Researcher: The target is an ArsR family transcriptional regulator from the TACK group: MSNSFLENPENEIEVLMGDIVRVLGLLLGRLWLSELCSEVSAFRTSLGRPQDFSEKDLKNAIKRLEDLKIVSVEEGLRATFGAPEQDFLVGLNVAVPIIEFLSKDEDVKRYRLLLKGS

The starting binder is an antibody Fv, numbered sequentially along each chain: VH: EVQLVESGGGLVQPGGSLRLSCAASGFTVKRYNIHWVRQAPGKGLEWVAYIYALLSVTDYADSVKGRFTISADTSKNTAYLQMNSLRAEDTAVYYCAREGDATPDNLGIQLAYWGQGTLVTVSS VL: DIQMTQSPSSLSASVGDRVTITCRASQDISSRLAWYQQKPGKAPKLLIYSASSLQSGVPSRFSGSGSGTDFTLTISSLQPEDFATYYCQQYNSTHYTFGQGTKVEIK

The two are predicted to dock like this:
């Protein structure tokens, strides 16, 4: 089974879908929605790429990933310095095809080296 | 079985307001994009708005932005279209529609399920 | 917004005829195009998605083709129940747009 947006994205939402999967796979498998925007921006910036997407674009990409059952979205309370805030936990559903793709992906390999250099 | 039932249409004067309802069954409104599409008498289809209630995503056609508000009550499994500052050109049958089911080869963004429509007439 | 232009606006045909309707997008939409059938007083019904994929329950006499900007809906042998108005619709952007429709009438 091919997840064509990972290899051959056809538009900016599909590129963003691929970036979200890579970031989730790299960083812990799960991120709060409020954190995910900045982490995808950092991923793109570290790879020398444009970071011009909106929060609406990110949410649209997450919707499509959940439709494909590649991610799960759950409501929750995120700890803050003040009162806990309502947020959404976005988690990568672990599946063999996704793991195999990520293990060979050049963007993941490059970014992983950058993370180790920190 | 996926079903969508619109209600709330009627006669209203220009400048007035009306709220349409789209009652859904067979799926959870919260997790699907729900669209409104309208059709003026004798005319073609025009997309109006959509909502993805889980993450509070909405968008509107330019012709209605600022006047119409799409919302959902997930406890009632119902989407709504609040129409304010109505004009004669808003006269139409209003349909709600749900996107199709996604597969690895198809994101399912096409409008696979439609309600029967509800008529809104804006007239003096 | 992406503009969708259908041709012809209407046509007359007899049962058994091969009918072809075209749709042109104002920009490349890849294969993100759907075709709908609408009968008077009824909601639209999805026929074709992804330009060429047949929706479940739709007769095989309906077929779609094209990618990029030029698309075609074909009814290989028109049946009495196929007299209706047909719409194309792009879903390449979140602002969906429809063609103006093609009315297929009995000759």
């Amino acid at each position: 089974m091919s997840n064509s947006f990972l290899e051959n994205p056809e538009n900016e939402i599909e590129v963003l879908m691929g970036d979200i999967v890579r970031v989730l796979g790299l960083l812990l498998g799960r991120l709060w929605l409020s954190e995910l925007c900045s982490e995808v921006s950092a991923f793109r910036t570290s790879l020398g790429r444009p970071q011009d997407f909106s929060e609406k674009d990110l949410k649209n990409a997450i919707k499509r990933l959940e439709d494909l059952k590649i991610v799960s979205v759950e409501e929750g309370l995120r700890a803050t310095f003040g009162a806990p805030e309502q947020d959404f936990l976005v988690g990568l559903n672990v599946a063999v095809p996704i793991i195999e793709f990520l293990s060979k992906d050049e963007d993941v390999k490059r970014y992983r080296l950058l993370l180790k250099g920190s | 079985e996926v079903q969508l039932v619109e209600s709330g249409g009627g006669l209203v004067q220009p400048g007035g307001s009306l709220r349409l309802s789209c009652a859904a069954s067979g799926f959870t409104v919260k997790r699907y994009n729900i669209h409104w599409v309208r059709q003026a008498p004798g005319k073609g289809l025009e997309w109006v708005a959509y909502i993805y209630a889980l993450l509070s995503v909405t968008d509107y056609a330019d012709s209605v932005k600022g006047r119409f508000t799409i919302s959902a009550d997930t406890s009632k499994n119902t989407a709504y279209l609040q129409m304010n500052s109505l004009r004669a050109e808003d006269t139409a049958v209003y349909y709600c529609a749900r996107e199709g089911d996604a597969t690895p080869d198809n994101l399912g963004i096409q409008l696979a399920y439609w309600g029967q429509g509800t008529l809104v007439t804006v007239s003096s | 917004d992406i503009q969708m232009t259908q041709s012809p606006s209407s046509l007359s045909a007899s049962v058994g005829d091969r009918v072809t309707i075209t749709c042109r997008a104002s920009q490349d939409i890849s294969s993100r195009l759907a075709w709908y059938q609408q009968k008077p007083g009824k909601a639209p019904k999805l026929l074709i998605y992804s330009a060429s994929s047949l929706q479940s329950g739709v007769p095989s006499r309906f077929s779609g083709s094209g990618s990029g900007t030029d698309f075609t809906l074909t009814i290989s042998s028109l049946q009495p129940e196929d007299f209706a108005t047909y719409y194309c619709q792009q879903y390449n952007s979140t602002h969906y747009t429809f063609g103006q429709g093609t009315k297929v009438e009995i000759k």

How does it sit?

Modeller: All structures and binding effects here are computed, not measured. Heavy CDR2 lays Leu54, Leu55 and Val57 against a patch formed by target Lys59, Ile62, Val73 and Phe88. Heavy CDR3 meets target Arg64, Asp67 and Leu68. Heavy Lys30, Arg31, Asp59 and Glu99 form salt bridges with target Glu75, Glu66, Lys56 and Arg64, respectively, while light Arg32 pairs with target Glu10 and Glu14.

Researcher: Does binding go up, go down or stay flat with heavy Leu54Tyr + Val57Thr?

Modeller: Sharply down, in the prediction. In the parent, heavy Leu54 rests on target Val73 and Phe88, and heavy Val57 on target Lys59. The variant has no reliable pose. A bulky ring or a more polar threonine could disturb that packing.

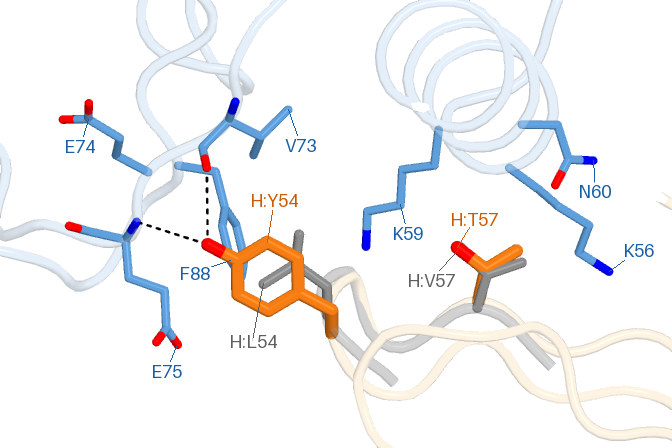
Heavy Leu54Tyr + Val57Thr, with old side chains gray, new ones orange, and target residues including Lys59, Val73 and Phe88 blue. Only one of the repeated predictions is pictured each time, with dashes for its possible hydrogen bonds; the text goes by what most predictions agree on, which may be fewer bonds.

Researcher: Tell me whether heavy Leu54Val + Leu107Val affects binding.

Modeller: It seems to: predicted binding weakens greatly, and placement becomes uncertain. Valine is shorter than leucine, so heavy position 54 may no longer reach target Val73 and Phe88, or heavy 107 may fall short of target Leu68.

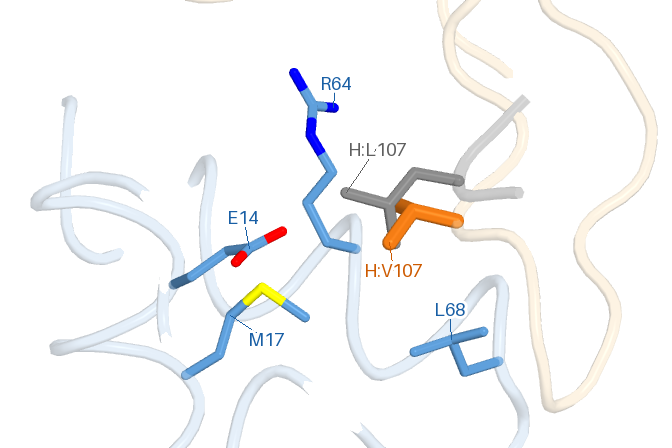
Heavy Leu107Val near target Met17, Arg64 and Leu68.

Researcher: Would you expect heavy Leu55Arg + Pro104Ile to help?

Modeller: No, I'd expect it to hinder engagement badly. No dependable pose emerges. Heavy Leu55 nestles against target Lys59, Ile62 and Phe88, whereas heavy Pro104 only grazes target Ser2. A positive charge in a greasy site beside lysine is a plausible culprit, though neither substitution is isolated.

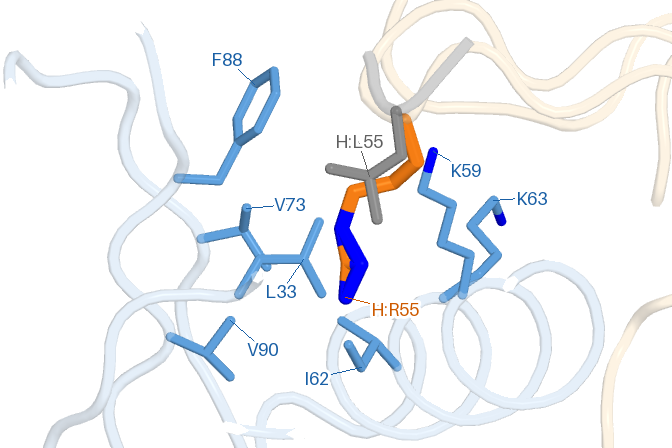
Heavy Leu55Arg overlaid on the parent's pose, among target Lys59, Ile62 and Phe88.

Researcher: Describe the change in predicted affinity from heavy Leu55Gln + Asp59Gln.

Modeller: It falls steeply, leaving no trustworthy pose. One glutamine makes a hydrophobic contact polar, and the other removes the charge that pairs with target Lys56. Either could contribute.

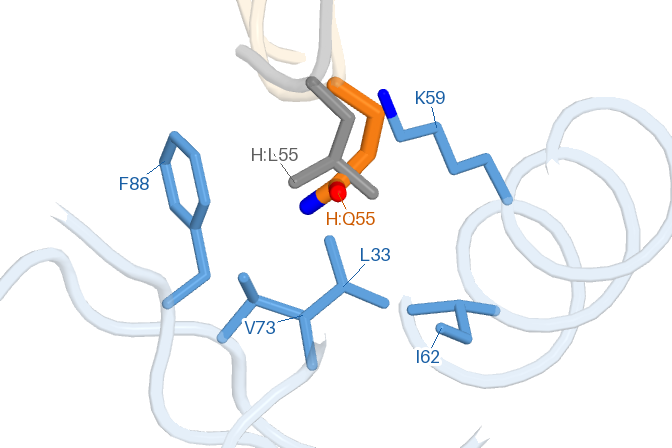
Heavy Leu55Gln overlaid on the parent's pose, near target Ile62 and Phe88.

Researcher: Would you keep heavy Leu55Phe or drop it?

Modeller: Keep it; predicted binding improves greatly, making this the parent. The ring retains target Lys59, Ile62 and Phe88 and adds Leu33 and Val73, while heavy Leu54 gains target Glu75. Better filling of a hydrophobic pocket apparently outweighs two lost hydrogen bonds, from the backbone of heavy 55 to target Lys59 and from heavy Tyr52 to target Glu66.

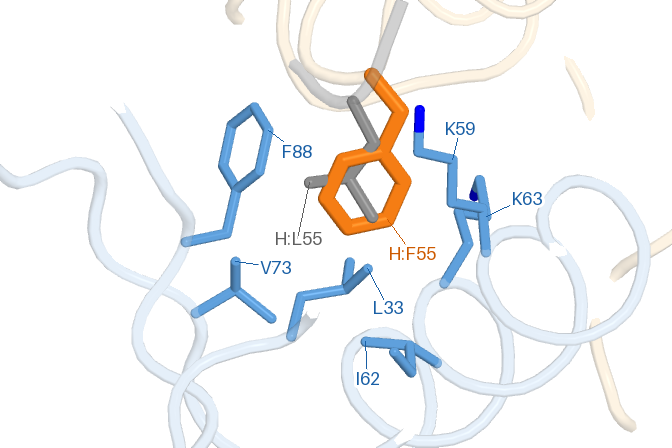
Heavy Leu55Phe among target Leu33, Ile62, Val73 and Phe88.

Researcher: Up, down or flat: binding after heavy Phe55Met + Ile109Phe?

Modeller: Far down, as modelled. Methionine gains a backbone hydrogen bond to target Lys59 but loses target Ile62 and Val73, suggesting that a flexible chain fills the pocket less well. Heavy Arg31 also loses its hydrogen bond to target Val73's backbone. Heavy 109 still meets target Arg64, and heavy Leu107 gains target Glu14 and Met17, but the second substitution may share the blame.

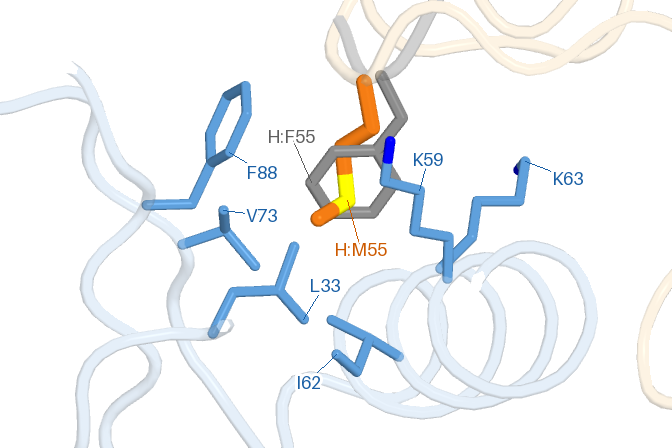
Heavy Phe55Met among target Leu33, Ile62, Val73 and Phe88.

Researcher: Answer with up, down or flat: what does heavy Phe55Tyr + light Ser30Tyr do to binding?

Modeller: Down, by a large predicted margin, with no reliable pose. The pocket may resist the added hydroxyl, or a bulky ring may not fit where light Ser30 hydrogen-bonds to target Glu10.

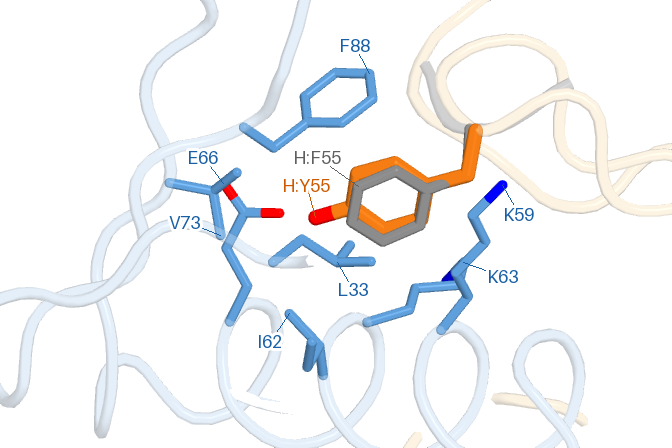
Heavy Phe55Tyr near target Ile62, Glu66 and Phe88.

Researcher: Tell me whether light Arg32Val affects binding.

Modeller: It doesn't appear to in the prediction, so the parent stays. Valine gives up the salt bridges to target Glu10 and Glu14 and makes no lasting contact. Those pairs may bring little net benefit, since pairing charges costs them some hydration.

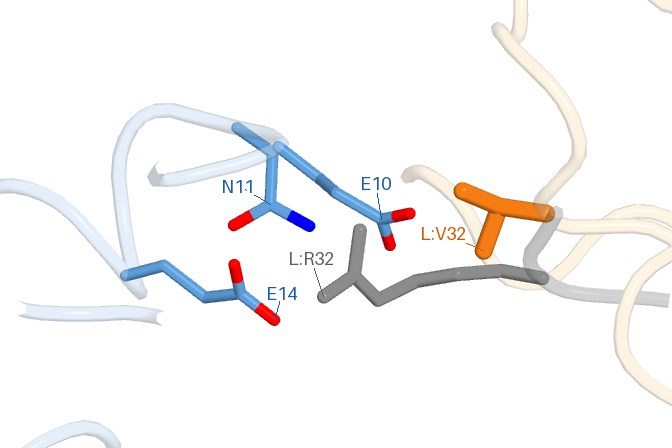
Light Arg32Val near target Glu10, Asn11 and Glu14.

Researcher: Would you expect heavy Lys30Arg + Phe55Tyr to help?

Modeller: No, modelled engagement suffers greatly. Arginine preserves the salt bridge to target Glu75. Tyrosine hydrogen-bonds to target Glu66 and, through its backbone, Lys59, and trades target Leu33 for Lys63. The pose shifts, breaking hydrogen bonds from heavy Arg31 to target Val73 and heavy Thr58 to target Lys56. Both rounds with heavy Tyr55 fare badly, which implicates the hydroxyl without isolating it.

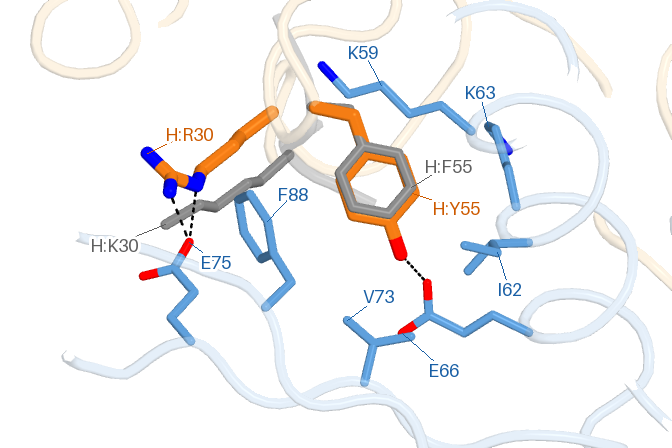
Heavy Lys30Arg + Phe55Tyr with target Glu66, Glu75 and Phe88.

Researcher: Describe the change in predicted affinity from heavy Phe55Gly.

Modeller: It plunges, and the pose becomes uncertain. Glycine removes the whole side chain, presumably leaving the pocket around target Ile62 and Phe88 empty and the loop looser.

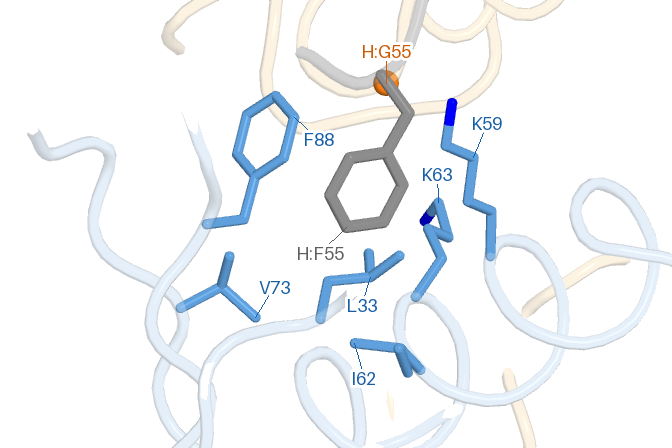
Heavy Phe55Gly overlaid on the parent's pose, among target Leu33, Ile62 and Phe88.

Researcher: Would you keep or drop heavy Asn106Arg + light Ser53Thr?

Modeller: Keep it; computed binding improves, and both substitutions enter the parent. Neither original residue has a stable target contact. Afterwards, heavy Arg106 just brushes target Leu68, light Thr53 still has no partner, and heavy Leu107 gains packing against target Arg64. The loop may settle better, but these contacts hardly explain the gain.

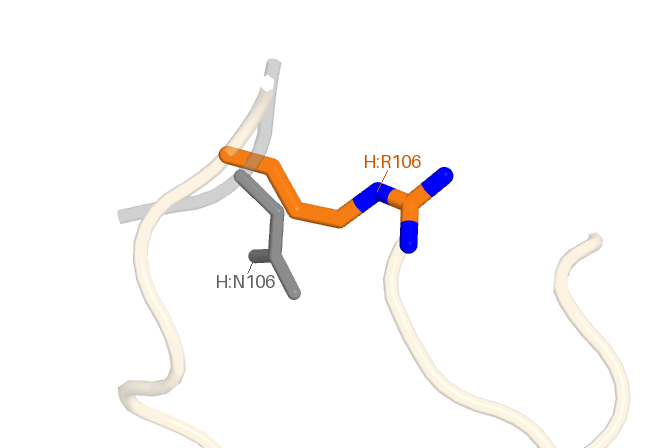
Heavy Asn106Arg, with no target residue close enough to draw.

Researcher: Up, down or flat: binding after light Asn92Tyr?

Modeller: Flat, as predicted, so the parent stands. Asparagine only skims target Asn11, whereas tyrosine lies against target Glu10 and Asn11 and forms hydrogen bonds with both. The contacts don't explain why this earns nothing.

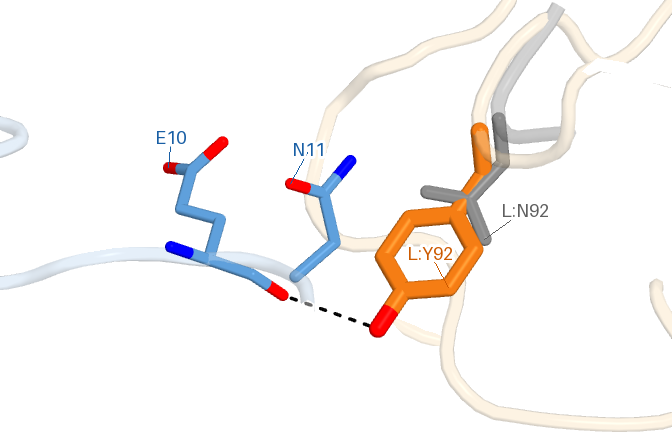
Light Asn92Tyr beside target Glu10 and Asn11.

Researcher: Does light Arg32Lys + Tyr96Leu send binding up or down, or leave it flat?

Modeller: Up, in the prediction, and this becomes the parent. Lysine keeps the salt bridges to target Glu10 and Glu14, while leucine gives up a faint contact with target Arg64. Heavy Asn33 now meets target Lys63, and light Ser30 loses its hydrogen bond to target Glu10. Subtle repacking may be responsible, but neither substitution can claim the credit alone.

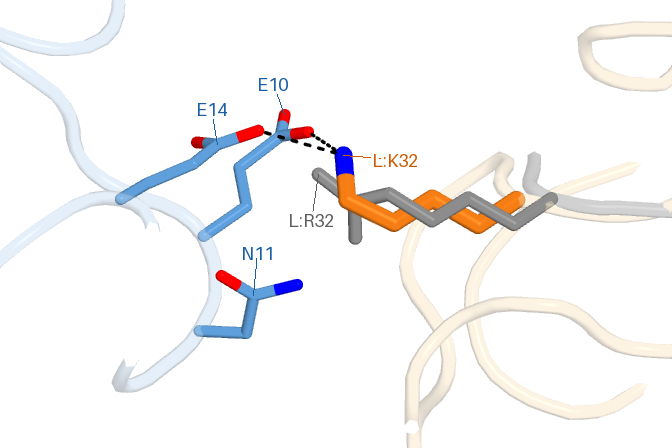
Light Arg32Lys near target Glu10 and Glu14.

Researcher: Tell me whether light Ser30Asn affects binding.

Modeller: Not appreciably, as modelled, and it isn't carried forward. Asparagine stays against target Glu10 and adds a hydrogen bond to its backbone, perhaps merely replacing one to water.

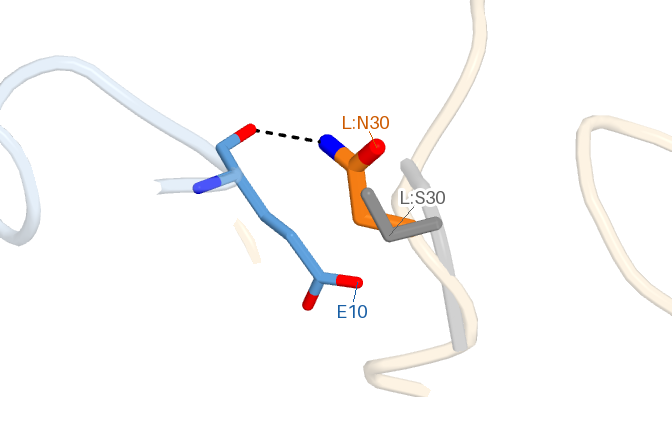
Light Ser30Asn beside target Glu10.

Researcher: Would you expect heavy Ile109Gly + light Ser30Pro to help?

Modeller: No, predicted engagement seems unaffected, so the parent remains. Glycine loses most of isoleucine's contact with target Arg64, while proline rests on target Glu10 as serine does. Both positions may be tolerant, or the effects may cancel.

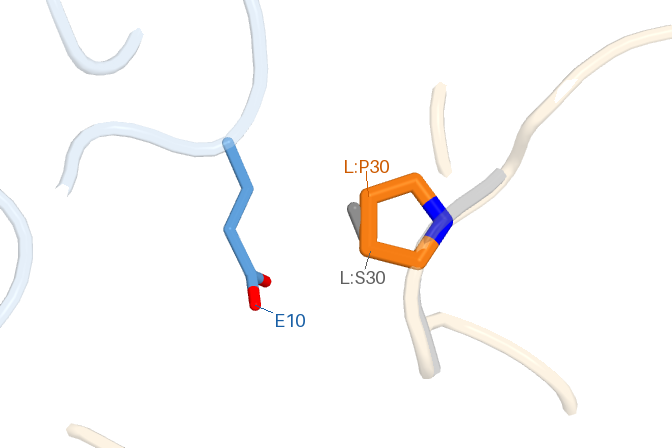
Light Ser30Pro beside target Glu10.

Researcher: Which design comes out best overall?

Modeller: The one carrying heavy Leu55Phe + Asn106Arg and light Arg32Lys + Ser53Thr + Tyr96Leu. Its interface is confidently modelled, and its predicted binding is far better than the starting design's: VH: EVQLVESGGGLVQPGGSLRLSCAASGFTVKRYNIHWVRQAPGKGLEWVAYIYALFSVTDYADSVKGRFTISADTSKNTAYLQMNSLRAEDTAVYYCAREGDATPDRLGIQLAYWGQGTLVTVSS VL: DIQMTQSPSSLSASVGDRVTITCRASQDISSKLAWYQQKPGKAPKLLIYSASTLQSGVPSRFSGSGSGTDFTLTISSLQPEDFATYYCQQYNSTHLTFGQGTKVEIK

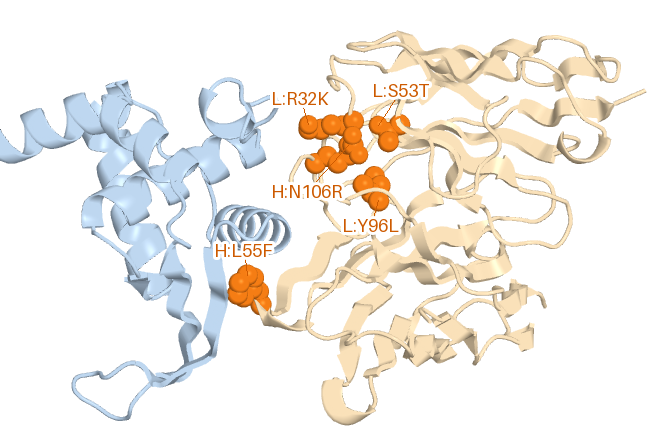
The final complex, with the target pale blue, the binder pale orange and side chains that differ from the start as orange spheres.

Researcher: What does this target want from a binder?

Modeller: Above all, the predictions favor phenylalanine at heavy 55, filling the pocket of target Leu33, Lys59, Ile62, Val73 and Phe88. Leucine and glycine fare far worse there, as do paired substitutions that include methionine, tyrosine, glutamine or arginine.

They also favor retaining hydrophobic heavy Leu54, Val57 and Leu107. Avoid resizing the leucines or making the valine polar, though that evidence comes only from pairs. Around this core, the best design matches charges: heavy Lys30 and Arg31 face target Glu75 and Glu66, and heavy Glu99 faces target Arg64.

The light chain's edge looks more forgiving. Light 32 can lose its charge at little predicted cost, and extra hydrogen bonds to target Glu10 or Asn11 bring no clear gain.